Scientist: The target is an (S)-ureidoglycine aminohydrolase cupin domain-containing protein from Hyphomicrobiales: MTGNPDAAMRLHRLGAAAEPPEESAPRPDRVIEGSPSFRTHVHYEAPDGRLFAGVWEATPGAWRVAYEEWEWCRLRSGRCVVTPDGGEPTTLGPGDAMVLEPGFTGVWSVIEPCAKDFVVMLPPEADEA

The starting nanobody, numbered sequentially rather than by an antibody scheme, is: DVQLVESGGGLVQPGGSLRLSCAASGFTFSGYRMGWFRQAPGKEREFIGSISSRSGTPFYAVSEKGRFTISRDNSKNTLYLQMNSLRPEDTAVYYCAARFALSYRLEYDYWGQGTLVTVSS

Folding the sequences together gives this model.
């Protein structure tokens, strides 16, 4: 069992959280339908705090989104619809995946309680006004 | 109920050092990127730097590199700012702020009330 003693520390399983999830919800002014709530389980954070991997859960409802981040995600369970502004709705069920690019605007709708695996990359940190 | 409470401000001579603390409650501290800002009289609020939520990796505004050190202790829900070689132009109210690490917005959601630092001979 000799070799790279740090190798195990570089593997991060999704779904086996050691920390409690962050509970949140969409801003009230962005909610379109229902009372959706979120639980976010972060399993990996890159050293610069810009790239994350984990599991997100949501209860039914609909809300407006505007992405400044890049996101890849794949549904584990549930059913949701993501609708670009001015575009056609995209329905996702278990096993379906998508990428949302910075600048995406539209609506997330959770029809059946969802869980998704995600990778999110935030824009570079910059000076704030 | 979210609270951010800064402490450690006060009067210090030029060239001196001061350590500010920000005690946080009402949210899961390890899930938030924390930042330090300051506002001198008559000036706009100025970003000093921030620190990643779990890895504790700081990011500093270009103007503040070298004199200030940001750190955090997630076991104590506390953010720190170590300020060395203080100058009269560092006189300001210093604020801590918190942003959910995975926020769809990059704006800080929670702000403390501030602690005054005065650097004068």
């Amino acid at each position: 069992m000799t070799g790279n003693p740090d190798a195990a520390m570089r593997l991060h399983r999704l779904g086996a959280a050691a920390e409690p999830p962050e509970e949140s919800a969409p801003r009230p002014d962005r909610v379109i339908e229902g009372s959706p709530s979120f639980r976010t389980h972060v399993h990996y954070e890159a050293p610069d705090g810009r790239l994350f991997a984990g599991v997100w859960e949501a209860t039914p409802g609909a809300w407006r989104v505007a992405y400044e981040e890049w996101e890849w995600c794949r549904l584990r369970s549930g059913r949701c619809v993501v609708t670009p502004d001015g575009g056609e709705p995209t329905t996702l069920g278990p096993g379906d995946a998508m990428v949302l690019e910075p600048g995406f605007t539209g609506v997330w709708s959770v029809i059946e309680p969802c869980a998704k695996d995600f990778v999110v990359m935030l824009p570079p940190e910059a000076d704030e006004a | 109920d979210v609270q951010l409470v800064e402490s450690g401000g006060g009067l210090v001579q030029p060239g001196g050092s001061l350590r500010l603390s920000c005690a946080a409650s009402g949210f899961t501290f390890s899930g938030y990127r924390m930042g330090w800002f300051r506002q001198a009289p008559g000036k706009e609020r100025e970003f000093i730097g921030s620190i990643s939520s779990r890895s504790g990796t700081p990011f500093y505004a270009v103007s503040e590199k070298g004199r200030f050190t940001i750190s955090r202790d997630n076991s104590k829900n506390t953010l720190y700012l170590q300020m060395n070689s203080l100058r009269p132009e560092d006189t300001a109210v210093y604020y801590c702020a918190a942003r959910f690490a995975l926020s769809y917005r990059l704006e800080y959601d929670y702000w403390g009330q501030g602690t005054l630092v005065t650097v004068s001979s």

Colleague: All structures and outcomes here are computed predictions, untested by experiment.

Scientist: What does R105Y do? This CDR3 arginine only grazes target R27.

Colleague: Predicted binding is improved, and this candidate becomes the template for further replacements. Y105 rests against R27 and hydrogen-bonds to its backbone, probably suiting that neighbour better than another positive charge.

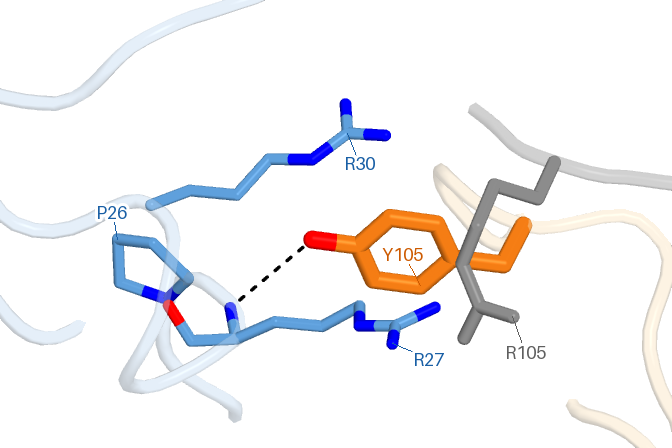
R105Y near target P26, R27 and R30, with the old side chain gray, the new one orange and target residues blue. Each close-up shows one of several predicted models, with close polar atoms joined by dashes; some don't hold up in repeat predictions, and the text doesn't count them.

Scientist: And S52T/Y105R? S52, in CDR2, hydrogen-bonds to the backbone of target P47, while Y105 holds R27.

Colleague: The pair is predicted to be harmful. T52 touches target G49 instead, R105 sits near the like-charged R27, and binder R33 loses target D48 and E125. Either replacement could be responsible.

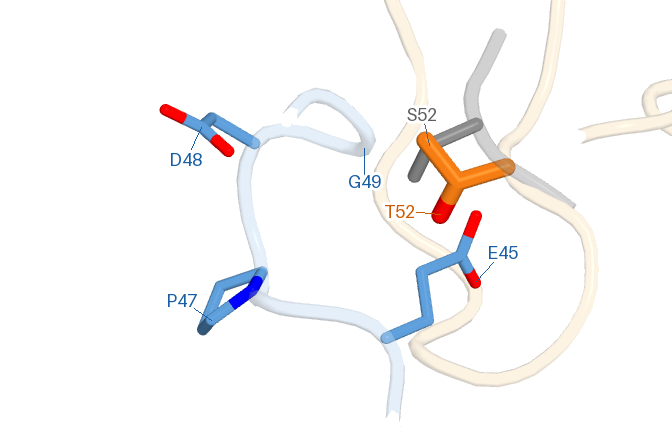
S52T beside target E45, P47, D48 and G49.

Scientist: What about S55D, where the CDR2 serine lies against target P47?

Colleague: Predicted binding is far weaker, with no reliable placement of the nanobody. Target E45 and D48 may repel the added carboxylate.

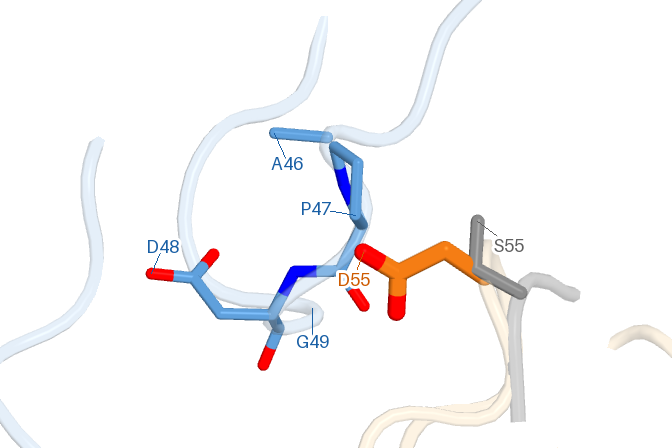
S55D laid onto the template's pose, near target P47 and D48.

Scientist: In CDR3, F100 rests on target E22 and T40. How does F100R fare?

Colleague: It is predicted to bind much more weakly, and its contacts are uncertain. The flat ring apparently offers something that a charge complementary to E22 cannot replace.

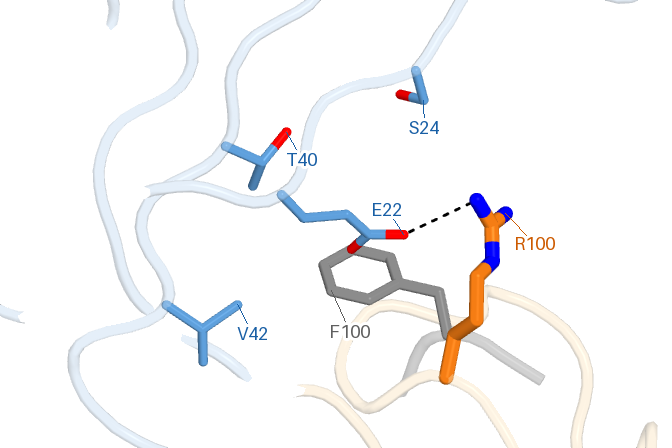
F100R near target E22, T40 and V42.

Scientist: Take T28S/S52D. T28, in CDR1, brushes target E19 and P20, and S52 has its bond to P47.

Colleague: Predicted binding is greatly reduced, with no dependable pose. Another acid near target E45 and D48 is a plausible cause, though T28S may contribute.

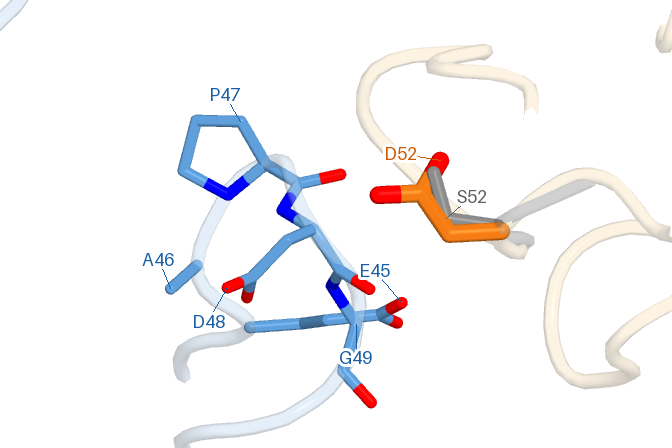
S52D laid onto the template's pose, near target E45, P47 and D48.

Scientist: What happens with R99Y? That CDR3 arginine forms a salt bridge with target E125.

Colleague: It is predicted to be very harmful. No convincing complex emerges, which suggests the charge pair is an anchor that neutral tyrosine cannot supply.

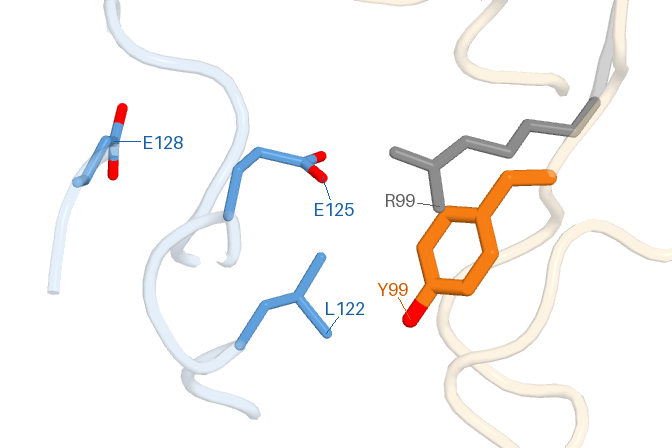
R99Y near target L122, E125 and E128.

Scientist: And Y104R/E107Y, both in CDR3? Y104 leans on target F38, while E107 has no lasting partner.

Colleague: Predicted binding is weaker. R104 bonds to the target's A66 backbone, touches E68 and pairs with E69, but also approaches its positive R30. Y107 finds no steady contact, and binder F100 loses target T40. Those costs may outweigh the gains here, though neither replacement is isolated.

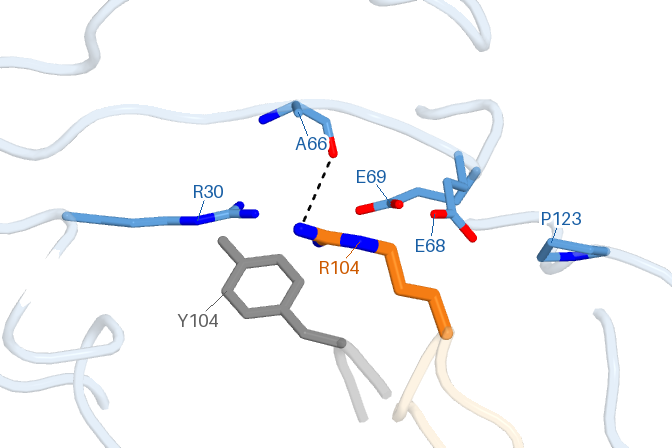
Y104R near target R30, A66, E68 and E69, with the template laid onto the new pose.

Scientist: How about F100N, replacing the ring on target E22 and T40?

Colleague: This candidate is predicted to bind far more weakly and has no trustworthy pose. Like arginine, a small amide probably cannot reproduce the ring's packing.

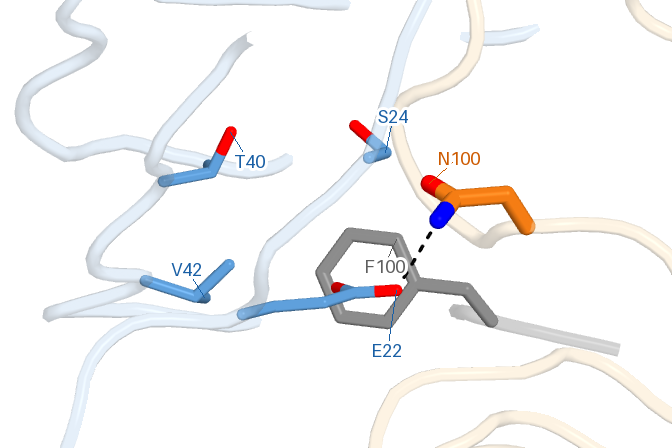
F100N near target E22, T40 and V42.

Scientist: Consider R33Y/S53K. R33, in CDR1, pairs with target E125 and bonds to the D48 backbone. S53, in CDR2, hydrogen-bonds to target E45.

Colleague: Predicted binding is sharply reduced, leaving the placement unresolved. Losing the salt bridge, crowding E45 with a long lysine, or both could explain it.

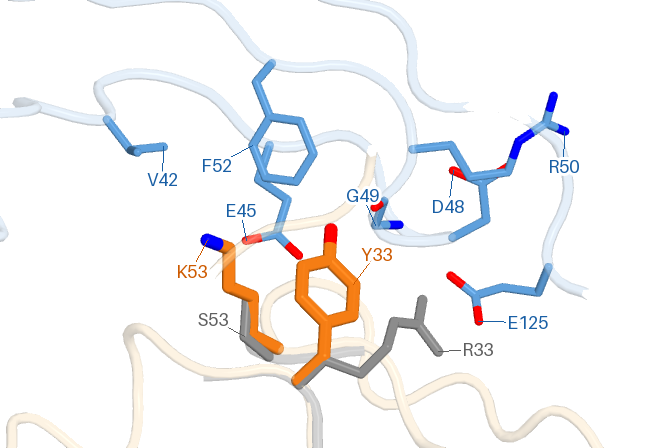
R33Y/S53K laid onto the template's pose, near target E45, D48 and E125.

Scientist: A101, in CDR3, touches target F52. What does A101I do?

Colleague: It is predicted to be strongly harmful. I101 reaches target V42 as well as F52, but the pose shifts. Despite some new hydrogen bonds, binder R33 loses target E125 and approaches the target's positive R50. Branching next to the backbone may fit poorly here.

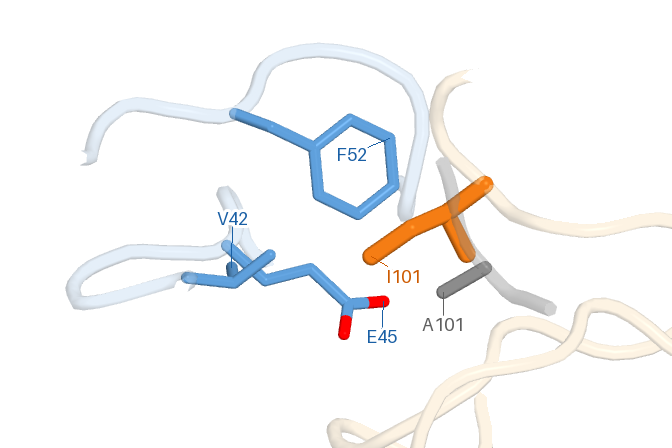
A101I among target V42, E45 and F52.

Scientist: And S55G/F100E, changing the serine on target P47 and the ring on target E22 and T40?

Colleague: Predicted binding is much weaker, without a credible pose. Trading the ring for an acid beside E22 is a likely cause, consistent with the other F100 replacements, but glycine's share is unknown.

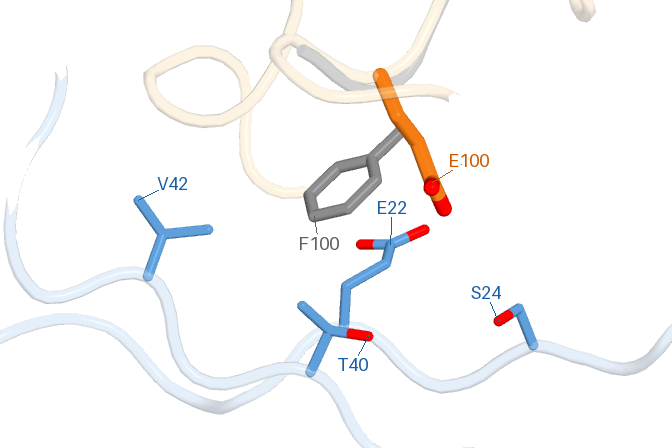
F100E laid onto the template's pose, near target E22 and T40.

Scientist: What about S52T alone, at the serine bonded to the target's P47 backbone?

Colleague: It is predicted to bind more weakly, so the template still carries only R105Y. T52 exchanges that bond for contact with target G49. Its extra methyl may sit awkwardly against this loop, despite contacts gained elsewhere.

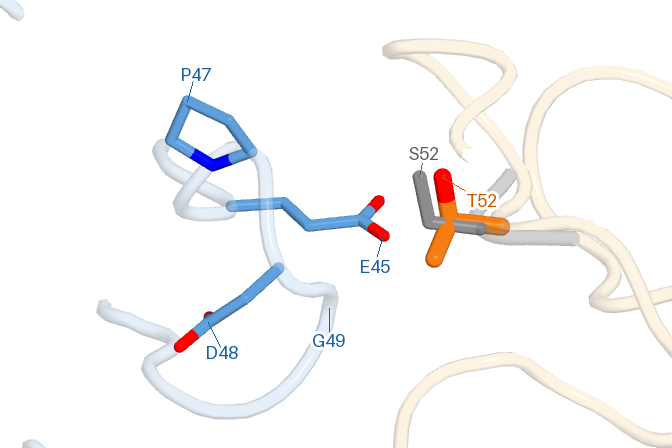
S52T near target P47, D48 and G49.

Scientist: How does G31N/F59Y compare? G31, in CDR1, has no regular contact, and F59, in CDR2, lies on target E125 and A126.

Colleague: The pair is predicted to be helpful, and both join the template. Y59 keeps the ring's packing and adds a hydrogen bond to target D127, while N31 skims target E19, P20, E22 and V42. Binder R54 loses two salt bridges but bonds to the V42 backbone, and S55 takes over from S52 in bonding to P47. The added hydroxyl may help, but the credit cannot be divided.

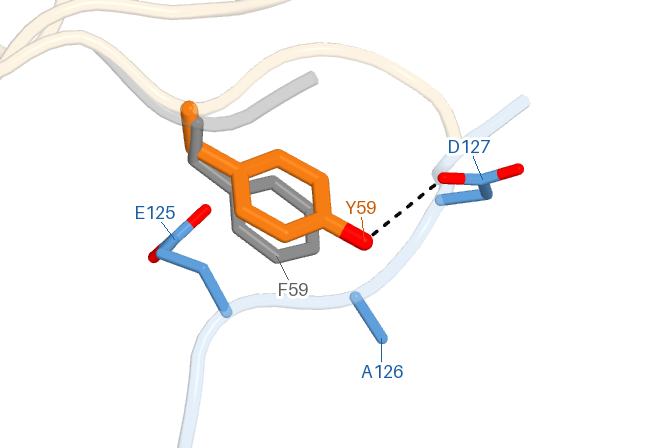
F59Y beside target E125, A126 and D127.

Scientist: What of Y104R/Y105R? Y104 now just reaches target A66, while Y105 bonds to target R27 and rests on R27 and R30.

Colleague: This candidate is predicted to bind more tightly and becomes the template. Both arginines form salt bridges with target E68. R104 also bonds to the A66 backbone, while R105 lies along target P123 and E125 and bonds to the P124 backbone. Each arginine appeared earlier in a pair predicted to be harmful, so they may need each other to settle around E68.

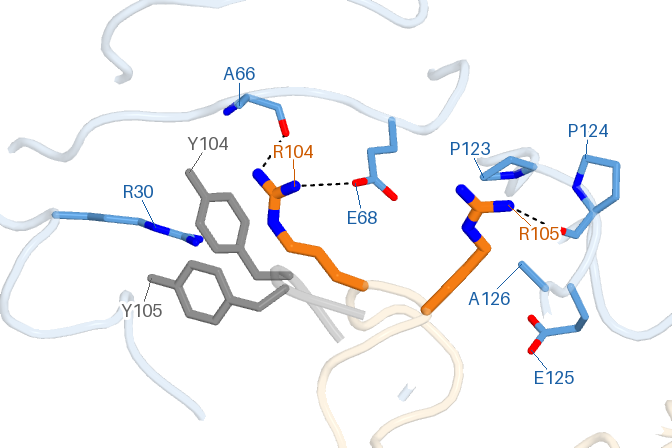
Y104R/Y105R near target A66, E68, P123 and E125, with the previous template laid onto the new pose.

Scientist: And R105K/E107M? R105 holds target E68 and P123 through E125, whereas E107 still lacks a steady partner.

Colleague: Predicted binding is greatly reduced. K105 scarcely reaches E68, and M107 only brushes target A129. Lysine probably cannot sustain the network of arginine's broad guanidinium group, although M107 may also matter.

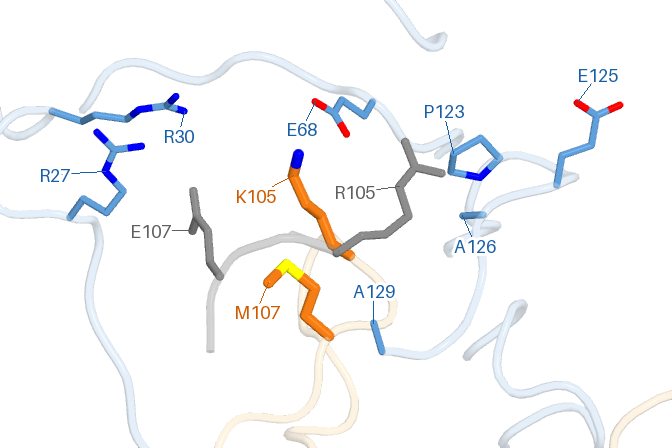
R105K/E107M near target E68, P123, E125 and A129.

Scientist: In CDR2, R54 contacts and hydrogen-bonds to target V42 and E45. What follows from R54Y?

Colleague: It is predicted to be very harmful, and no pose can be trusted. This acidic stretch may need arginine's charge and flexible reach.

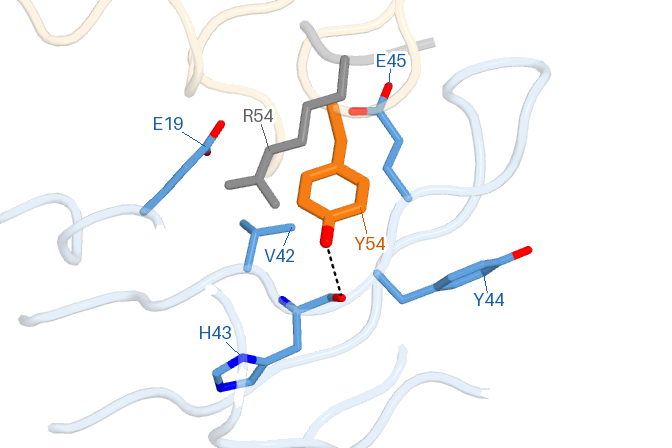
R54Y near target E19, V42 and E45.

Scientist: How about A101M, at the alanine touching target F52?

Colleague: Predicted binding is stronger, and the replacement is kept. M101 spreads across target V42, E45 and F52. Binder N31 gains a bond to target E22 and R54 pairs with target E19 again, though some CDR2 contacts with E45 disappear. Unbranched, flexible methionine seems to fill space that isoleucine could not use comfortably.

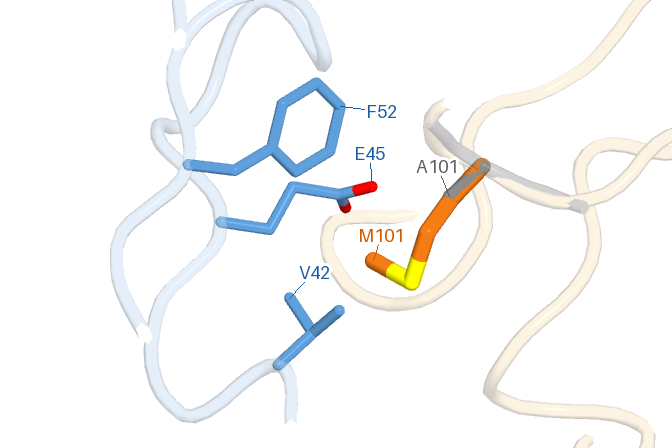
A101M among target V42, E45 and F52.

Scientist: Which candidate is best overall?

Colleague: That one, carrying G31N/F59Y/A101M/Y104R, with position 105 back at arginine. It has a confidently modelled interface and is predicted to bind far more tightly than the start: DVQLVESGGGLVQPGGSLRLSCAASGFTFSNYRMGWFRQAPGKEREFIGSISSRSGTPYYAVSEKGRFTISRDNSKNTLYLQMNSLRPEDTAVYYCAARFMLSRRLEYDYWGQGTLVTVSS

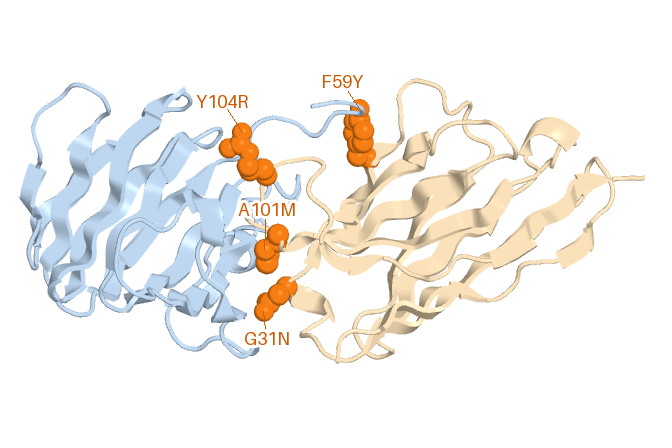
The final complex, with the target pale blue, the binder pale orange and side chains that differ from the start as orange spheres.

Scientist: What does this target want from a binder?

Colleague: The predictions favor arginines facing its acidic residues: binder R33 and R99 at target E125, R54 at E19, and R104 with R105 at E68. They also favor a nonpolar CDR3 patch, with the F100 ring on target E22 and T40, and flexible M101 beside L102 over target V42 and F52. Small serines at binder 52, 53 and 55 suit the target's E45 to G49 stretch, while N31 and Y59, favored as a pair, hydrogen-bond to target E22 and D127.

They disfavor acids at binder 52 or 55, branching near the backbone at 52 or 101, and losing the ring at 100. Tyrosine in place of R33, R54 or R99, or lysine in place of R105, also looks costly, though the evidence for R33Y, S52D and R105K comes only from paired replacements.